# Designing a nanobody against a phage head closure protein

The target is a phage head closure protein from Paracoccus, and the sequence used here may cover just one domain of it.

Target sequence: MIRSGDLSKLVVFLAPFKETDANGKRIQRYEQRFSDWAHVRPLRGGEAVMQSRLASKGPAIVTIIFSAEGFQITSEWRVDIDGRVYDLKEDPREAQGGAVLEMLVERVG

The site is a surface made mostly of strands, and the binder facing it is a 112-residue nanobody.

Starting nanobody: EVQLVESGGGLVQAGGSLRLSCVASGIILKNLSIAWYRQPPGNERDWVATIFRDATSYADSVKGRFTVSRDNAKNTLYLQMNSLEPEDTATYYCWDSLNEIWGQGTLVTVSS

Predicted complex (target, then binder):
């Protein structure tokens, strides 16, 4: 169970949007939408080993308190943790009876 | 063109203080997540601190000794470093993760 003292990492959430570049090509860019305090659990042991063997790089579970802002997050969003950008690998899921949102992230690149 | 330029590095004795500056051009820092990183000699870059709007976060090794702040009128980010130790010796960079821009860095040397 995640407690408030476990929410020790500042995470900046990056929402996607589409724009047209100078050549007329539609591209996806990101904007910093909001930040929240999160628990960040690097995947280790069995979970980390299985994820790493499937070409995961730096996978982690990010957990925040459920909020209206957090509810907007989808698998197309990114997060910035400690200055490093991560992709979401799936839509966040509710956990702990709906008290939190959990999301699997993996370092970009 | 977007640029970040660090300054304020130098030689300081252990226990001393320094304030680093990161001046931005081509972007407005006010609403960006900007981080300080440092690279000790012969090592990889380590995260030091992040500021986004009014929120700040610090690596455990610098909590209580370092403070990040921003002067919006000067479009400048600061890193106040107190109680410096030889282990703080590194080149310090500011980093804009959204635009993927590093500054050129400023060297801090802490002598014992």
């Amino acid at each position: 169970m995640i407690r408030s003292g476990d929410l020790s990492k500042l995470v900046v959430f990056l929402a996607p949007f589409k724009e047209t570049d100078a050549n007329g090509k539609r591209i996806q860019r990101y904007e910093q939408r909001f930040s929240d305090w999160a628990h960040v659990r690097p995947l280790r042991g069995g979970e980390a080993v299985m994820q790493s063997r499937l070409a995961s790089k730096g996978p982690a579970i990010v957990t925040i308190i459920f909020s209206a802002e957090g509810f907007q997050i989808t698998s197309e969003w990114r997060v910035d943790i400690d200055g490093r950008v991560y992709d979401l690998k799936e839509d966040p899921r509710e956990a702990q009876g709906g008290a939190v949102l959990e999301m699997l992230v993996e370092r970009v690149g | 063109e977007v640029q970040l330029v660090e300054s304020g590095g130098g030689l300081v004795q252990a226990g001393g203080s320094l304030r680093l500056s990161c001046v931005a051009s081509g972007i407005i820092l006010k609403n960006l997540s900007i981080a300080w990183y440092r690279q000790p000699p012969g090592n990889e870059r380590d995260w030091v601190a992040t500021i986004f709007r009014d929120a700040t976060s610090y690596a455990d090794s610098v909590k209580g000794r370092f403070t990040v702040s921003r002067d919006n009128a000067k479009n400048t980010l600061y890193l106040q470093m107190n109680s410096l130790e030889p282990e703080d010796t590194a080149t310090y960079y500011c980093w804009d993760s959204l635009n993927e821009i590093w500054g050129q860095g400023t060297l801090v040397t802490v002598s014992s």

Residues are numbered sequentially along each chain, without an antibody numbering scheme. The target's strands offer hydrophobic and aromatic side chains, including L10, V12, Y30, F34 and W37, among polar ones such as Q32, S35 and D80. A loop adds D82 and G83.

All structures and binding outcomes here come from a computer model, and none has been measured. Each variant is built on the working design, meaning the best one so far, and compared with it.

1. Q: What does R53K do in the binder's CDR2 loop? A: Computed binding goes down sharply. The arginine only grazes target Q32 and R33, yet the lysine variant has no reliable placement on the target. Both side chains are positively charged, and such light contacts do not explain the size of the drop.

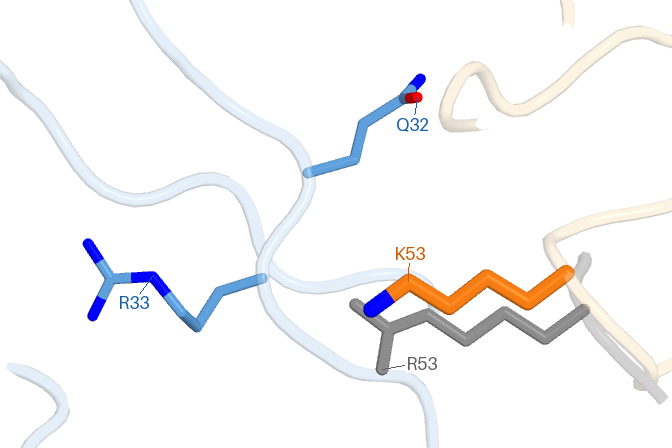
R53K near target Q32 and R33, with the old side chain in gray, the new one in orange and target residues in blue. Throughout, dashed lines are the polar contacts of just the one model drawn; some don't hold up in repeat predictions, and the text doesn't count them.

2. Q: How does S57M, also in CDR2, fare? A: It is predicted to bind far more weakly. The serine rests against target L10, while methionine leaves the binding arrangement uncertain. A hydrophobic side chain might seem a natural partner for leucine, but this one may be too long for the space.

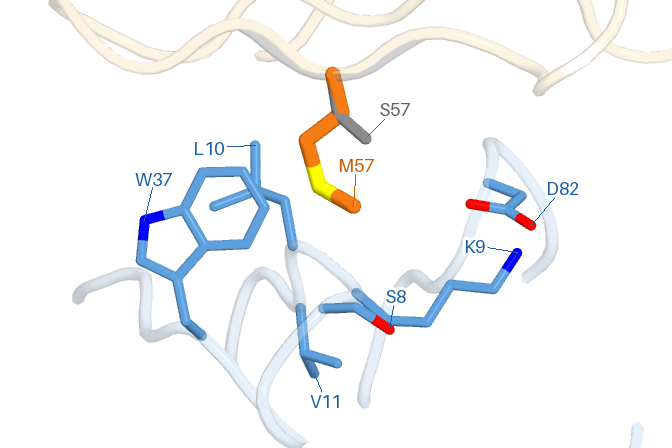
S57M overlaid on the earlier pose, with target residues including L10, W37 and D82.

3. Q: What about S57L at the same position? A: Leucine is predicted to destabilize the complex severely. Serine's contact with target L10 gives way to a model with no dependable interface. A branched side chain fares as poorly as a flexible one, suggesting either limited room or a role for serine's hydroxyl.

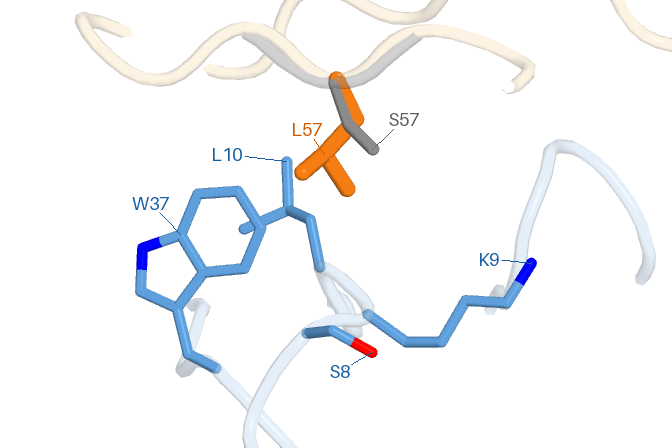
S57L placed on the earlier pose, beside target S8, K9, L10 and W37.

4. Q: What happens with L32H in CDR1? A: Computed binding falls steeply. Binder L32 makes only glancing contact with target Q32, and the histidine variant cannot be placed with confidence. The contacts say little about why, though a more polar residue could unsettle the loop's own packing.

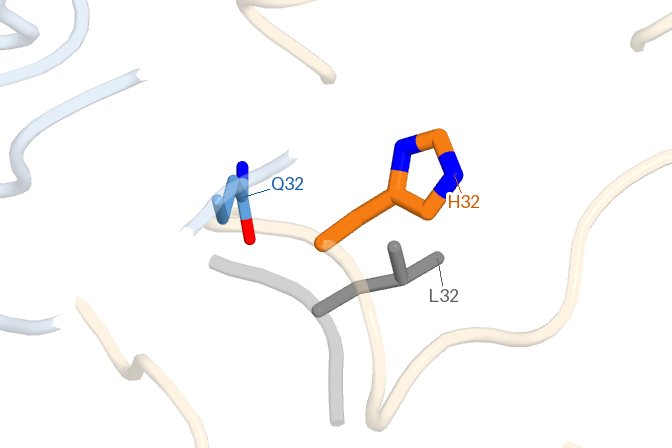
The binder's L32H mutation next to target Q32.

5. Q: How does the complex respond to W95N in CDR3? A: The mutation is predicted to destabilize it greatly. Tryptophan lies against target G83 and hydrogen-bonds to its backbone, whereas asparagine yields no convincing complex. Glycine leaves its backbone accessible to a broad ring, and asparagine, though able to hydrogen-bond, probably cannot cover that surface.

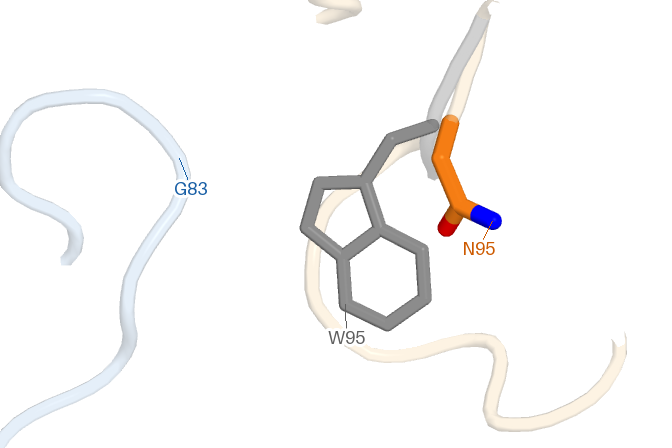
W95N superimposed on the earlier pose, with target G83.

6. Q: What is the effect of A55G in CDR2? A: Much weaker binding is predicted. Alanine sits against target L10, and with glycine the nanobody's position becomes uncertain. Removing the methyl group plausibly costs a small hydrophobic contact and makes the loop more flexible.

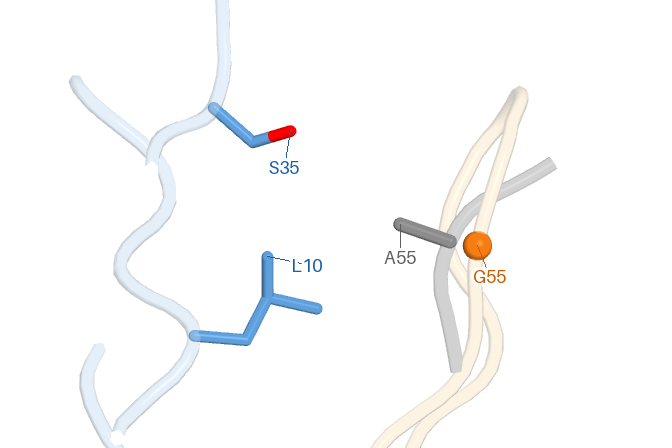
A55G overlaid on the earlier pose, near target L10 and S35.

7. Q: What does T56M do next door? A: Computed binding goes up, and T56M enters the working design. Threonine just brushes target W37, while methionine brushes both L10 and W37. The longer, less polar side chain may suit the edge of this hydrophobic patch, although contacts this faint are only a partial explanation.

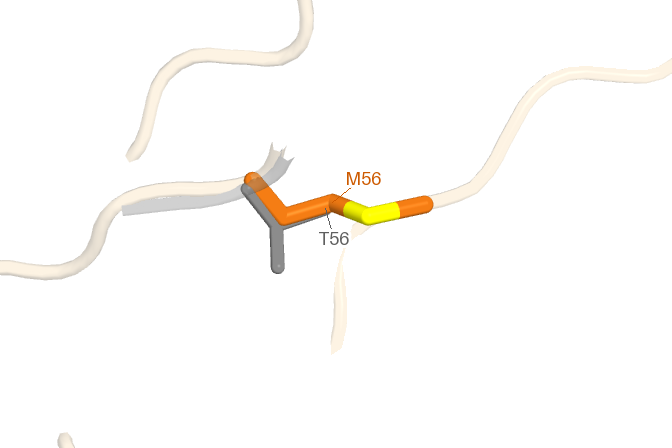
T56M, with no target residue close enough to be drawn.

8. Q: With M56 in the binder, how does A55L fare? A: The variant is predicted to bind much more weakly. Alanine meets target L10, but leucine gives no trustworthy binding arrangement. Together with the glycine result, this suggests that a methyl group is about the size this spot accommodates.

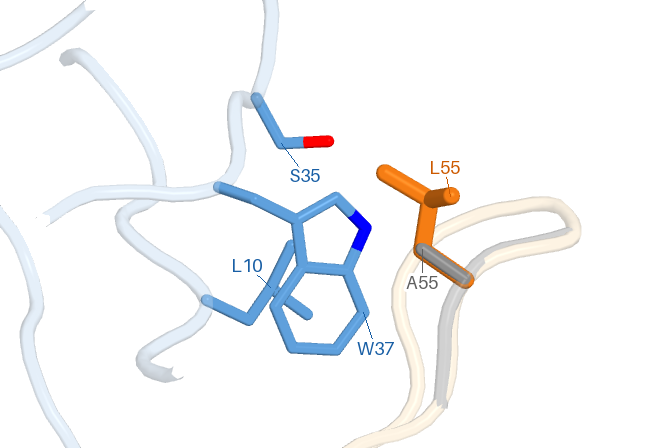
A55L set on the earlier pose, beside target L10, S35 and W37.

9. Q: What comes of S33I in CDR1? A: Computed binding drops a long way. Binder S33 contacts target V12 and makes a backbone hydrogen bond with target Q32, while the isoleucine variant has no well-defined placement. Its branched bulk may prevent the close approach that this bond requires.

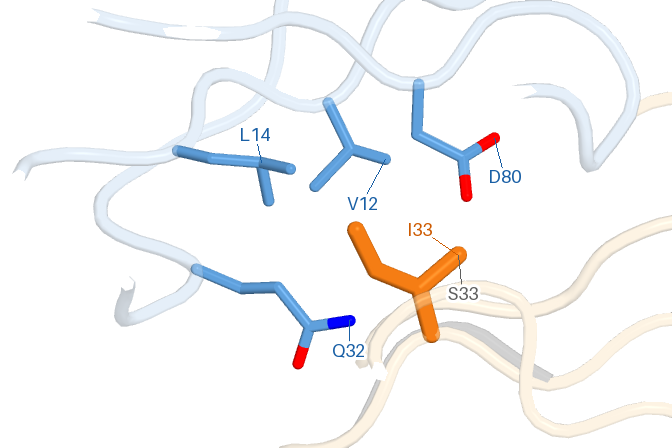
S33I overlaid on the earlier pose, among target V12, L14, Q32 and D80.

10. Q: How does S57G compare with the working design? A: It is predicted to destabilize the complex strongly. The serine now rests on both target L10 and W37, and removing its side chain leaves no reliable interface. Since methionine and leucine also fare badly, the position seems to favor a small side chain that still reaches the target, perhaps specifically one with a hydroxyl.

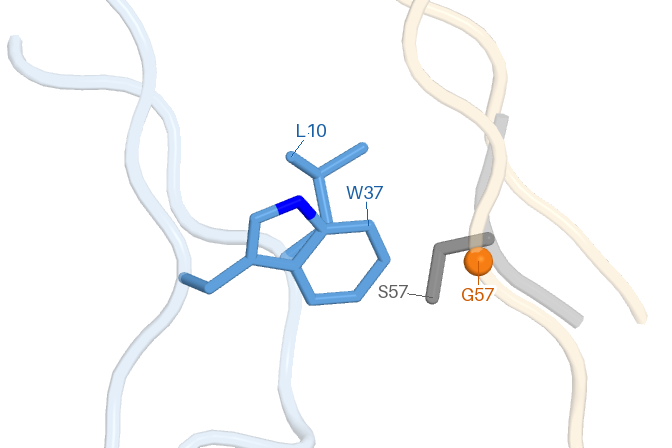
S57G beside target L10 and W37.

11. Q: What does S97I do in CDR3? A: Far weaker binding is predicted. Serine hydrogen-bonds to target D80, whereas the isoleucine variant cannot be positioned reliably. Isoleucine both removes the hydroxyl and adds bulk beside a charged group, and this variant alone cannot separate those effects.

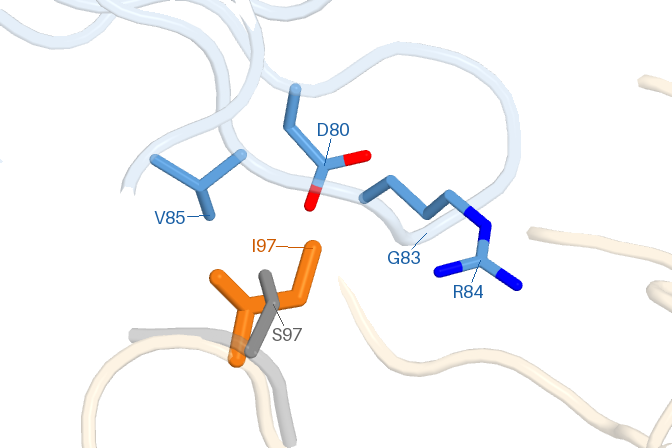
S97I placed on the earlier pose, with target D80, G83, R84 and V85.

12. Q: What happens when R53K is made in the design carrying T56M? A: Computed binding goes down. Arginine lightly touches target Q32 and R33, while lysine keeps only the touch on R33. Elsewhere, binder L98 loses a contact with target Q32. Arginine is preferred in both backgrounds, so its reach or broad guanidinium group may matter beyond charge alone.

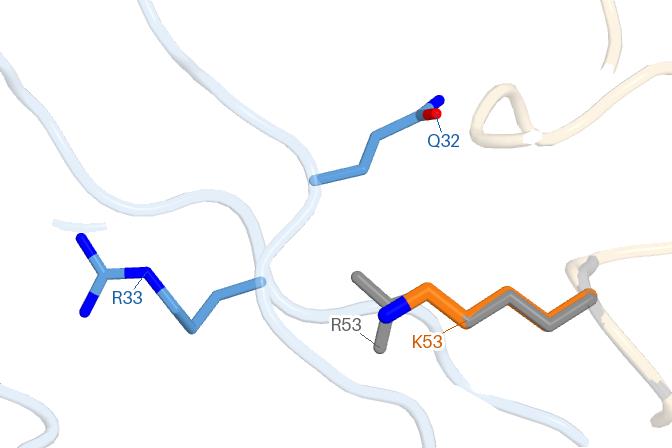
R53K alongside target Q32 and R33.

13. Q: What is the effect of A35H in CDR1? A: It is predicted to stabilize the complex greatly, and it joins T56M in the working design. Alanine hardly reaches target G83. Histidine presses against that glycine and hydrogen-bonds both to its backbone and to target D80, apparently filling a gap with suitably polar atoms. Binder S33 also gains hydrogen bonds to target Q32 and D80, and binder R53 gains one to the backbone of target R33. This network seems to outweigh the loss of contact between binder L98 and target Q32.

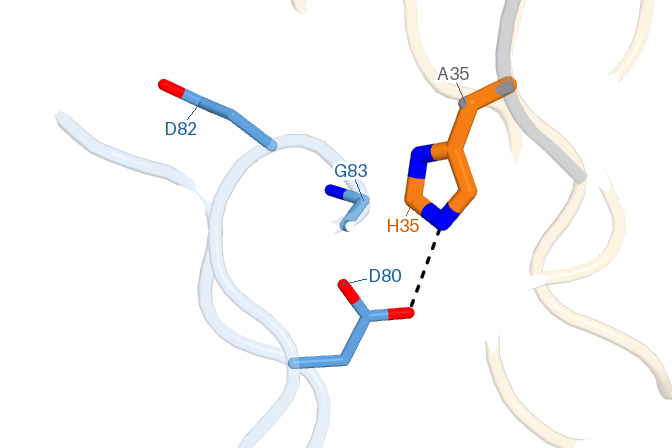
A35H with target D80, D82 and G83.

14. Q: How does L98F in CDR3 fare? A: Computed binding goes down markedly. Leucine lies against target Y30, and phenylalanine extends that contact to E31 and Q32. However, binder S33 loses its hydrogen bonds to target Q32 and D80. The larger ring touches more of the target, but seemingly at the expense of the polar network.

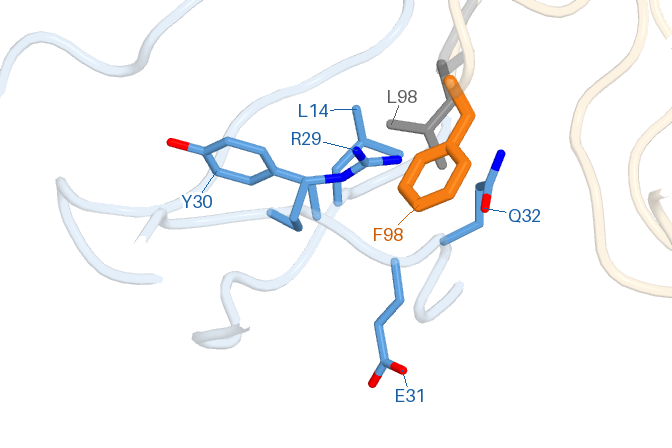
L98F among target L14, R29, Y30, E31 and Q32.

15. Q: What does F52L do in CDR2? A: The variant is predicted to bind far more weakly. Phenylalanine spans target V12, Q32, F34 and S35, while leucine produces no dependable complex. Leucine is also hydrophobic, so shape probably matters, with a flat ring fitting across these strands better than a forked side chain.

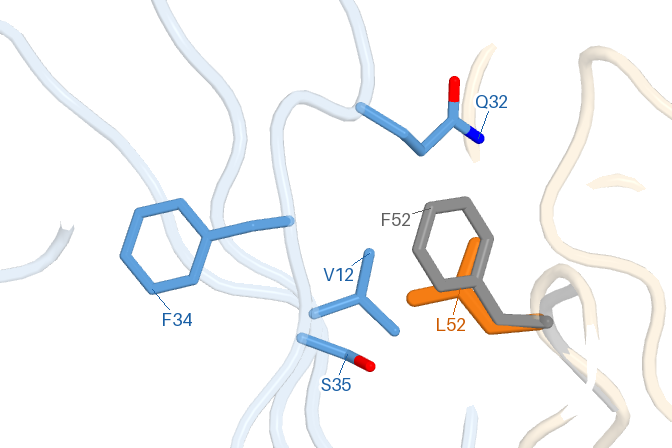
F52L superimposed on the earlier pose, facing target V12, Q32, F34 and S35.

16. Q: And F52N? A: Asparagine is predicted to destabilize the complex severely. The ring's contacts with target V12, Q32, F34 and S35 give way to an uncertain arrangement. A small polar amide is probably a poor substitute on this partly hydrophobic surface.

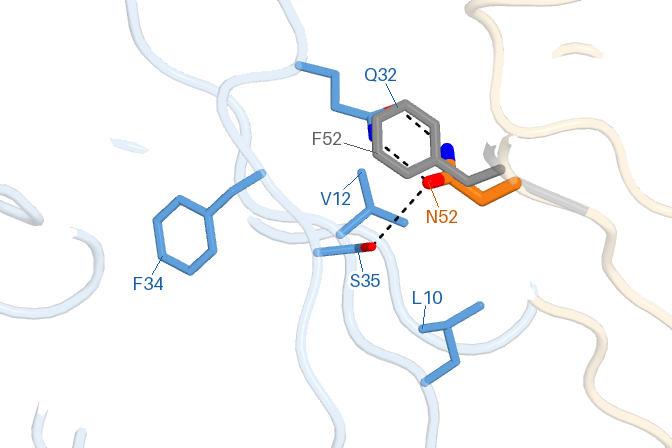
F52N near target L10, V12, Q32, F34 and S35.

17. Q: What happens with F52T? A: Computed binding goes down, though less than with leucine or asparagine. Threonine loses the contacts with target V12, Q32 and F34, but meets L10 and S35 and hydrogen-bonds to the latter. Binder S33 loses its bond to target D80 while gaining a backbone bond with target Q32, and binder L98 picks up target L14. These new contacts may partly compensate for the missing ring.

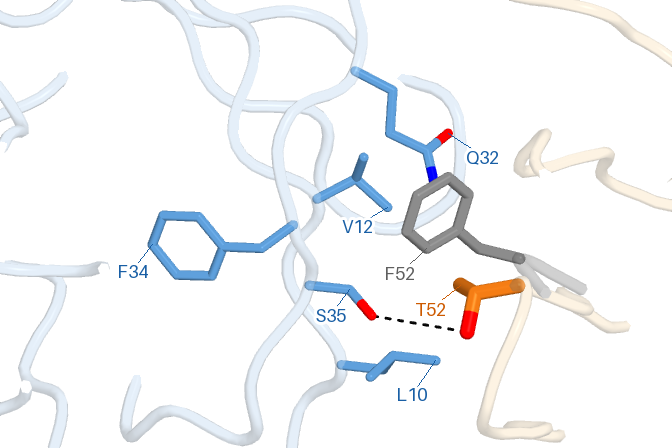
F52T with target L10, V12, Q32, F34 and S35.

18. Q: What does S97A do in CDR3? A: The variant is predicted to bind more tightly and becomes the working design. Alanine gives up serine's hydrogen bond to target D80 but stays against target G83, and binder L98 gains contact with target L14. With binder S33 and H35 now bonding to D80, the hydroxyl may be dispensable. That points to bulk as the trouble with S97I, although that variant also lacks H35.

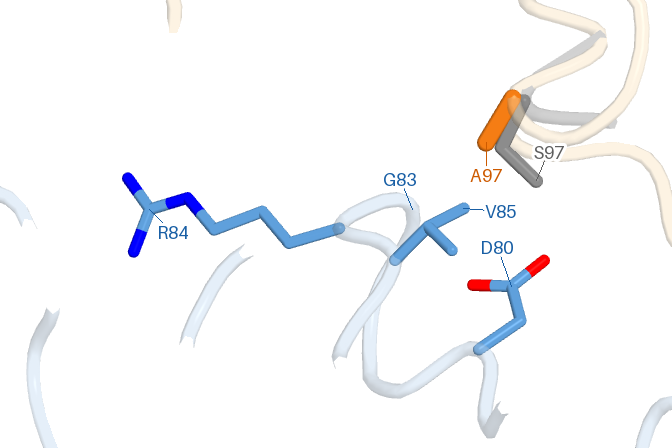
S97A beside target D80, G83, R84 and V85.

The best design overall is A35H+T56M+S97A. It is predicted to bind far more tightly than the starting nanobody, and its interface is modelled with confidence.

Final nanobody: EVQLVESGGGLVQAGGSLRLSCVASGIILKNLSIHWYRQPPGNERDWVATIFRDAMSYADSVKGRFTVSRDNAKNTLYLQMNSLEPEDTATYYCWDALNEIWGQGTLVTVSS

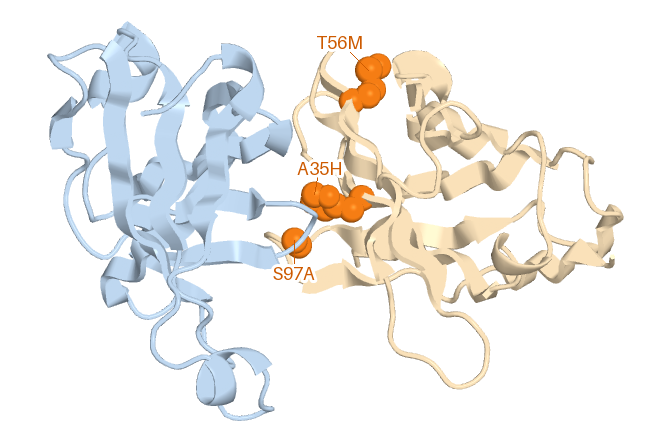
The whole final complex, with the target in pale blue, the binder in pale orange and the side chains of A35H+T56M+S97A as orange spheres.

Around target D80, D82 and G83, the predictions favor side chains that combine close packing with hydrogen bonding. Histidine at binder position 35 gives the largest computed gain, working beside a small polar S33 and the broad ring of W95. Binder framework residues Y37 and W47 also engage target D82, though no variant tests them. With H35 present, binder position 97 does better as alanine than as serine.

Along the target's strands, the predictions favor a binder with an aromatic F52, arginine at 53 and leucine at 98. Near target L10 and W37, they favor the binder's small A55 and S57, with methionine between them at the edge of the patch.

The changes to avoid, by these predictions, are extra bulk at binder positions 33, 55, 57, 97 and 98, glycine at 55 or 57, histidine at 32, and loss of the rings at 52 or 95. Added contact is not expected to help when it costs the hydrogen bonds that binder S33 makes with target Q32 and D80.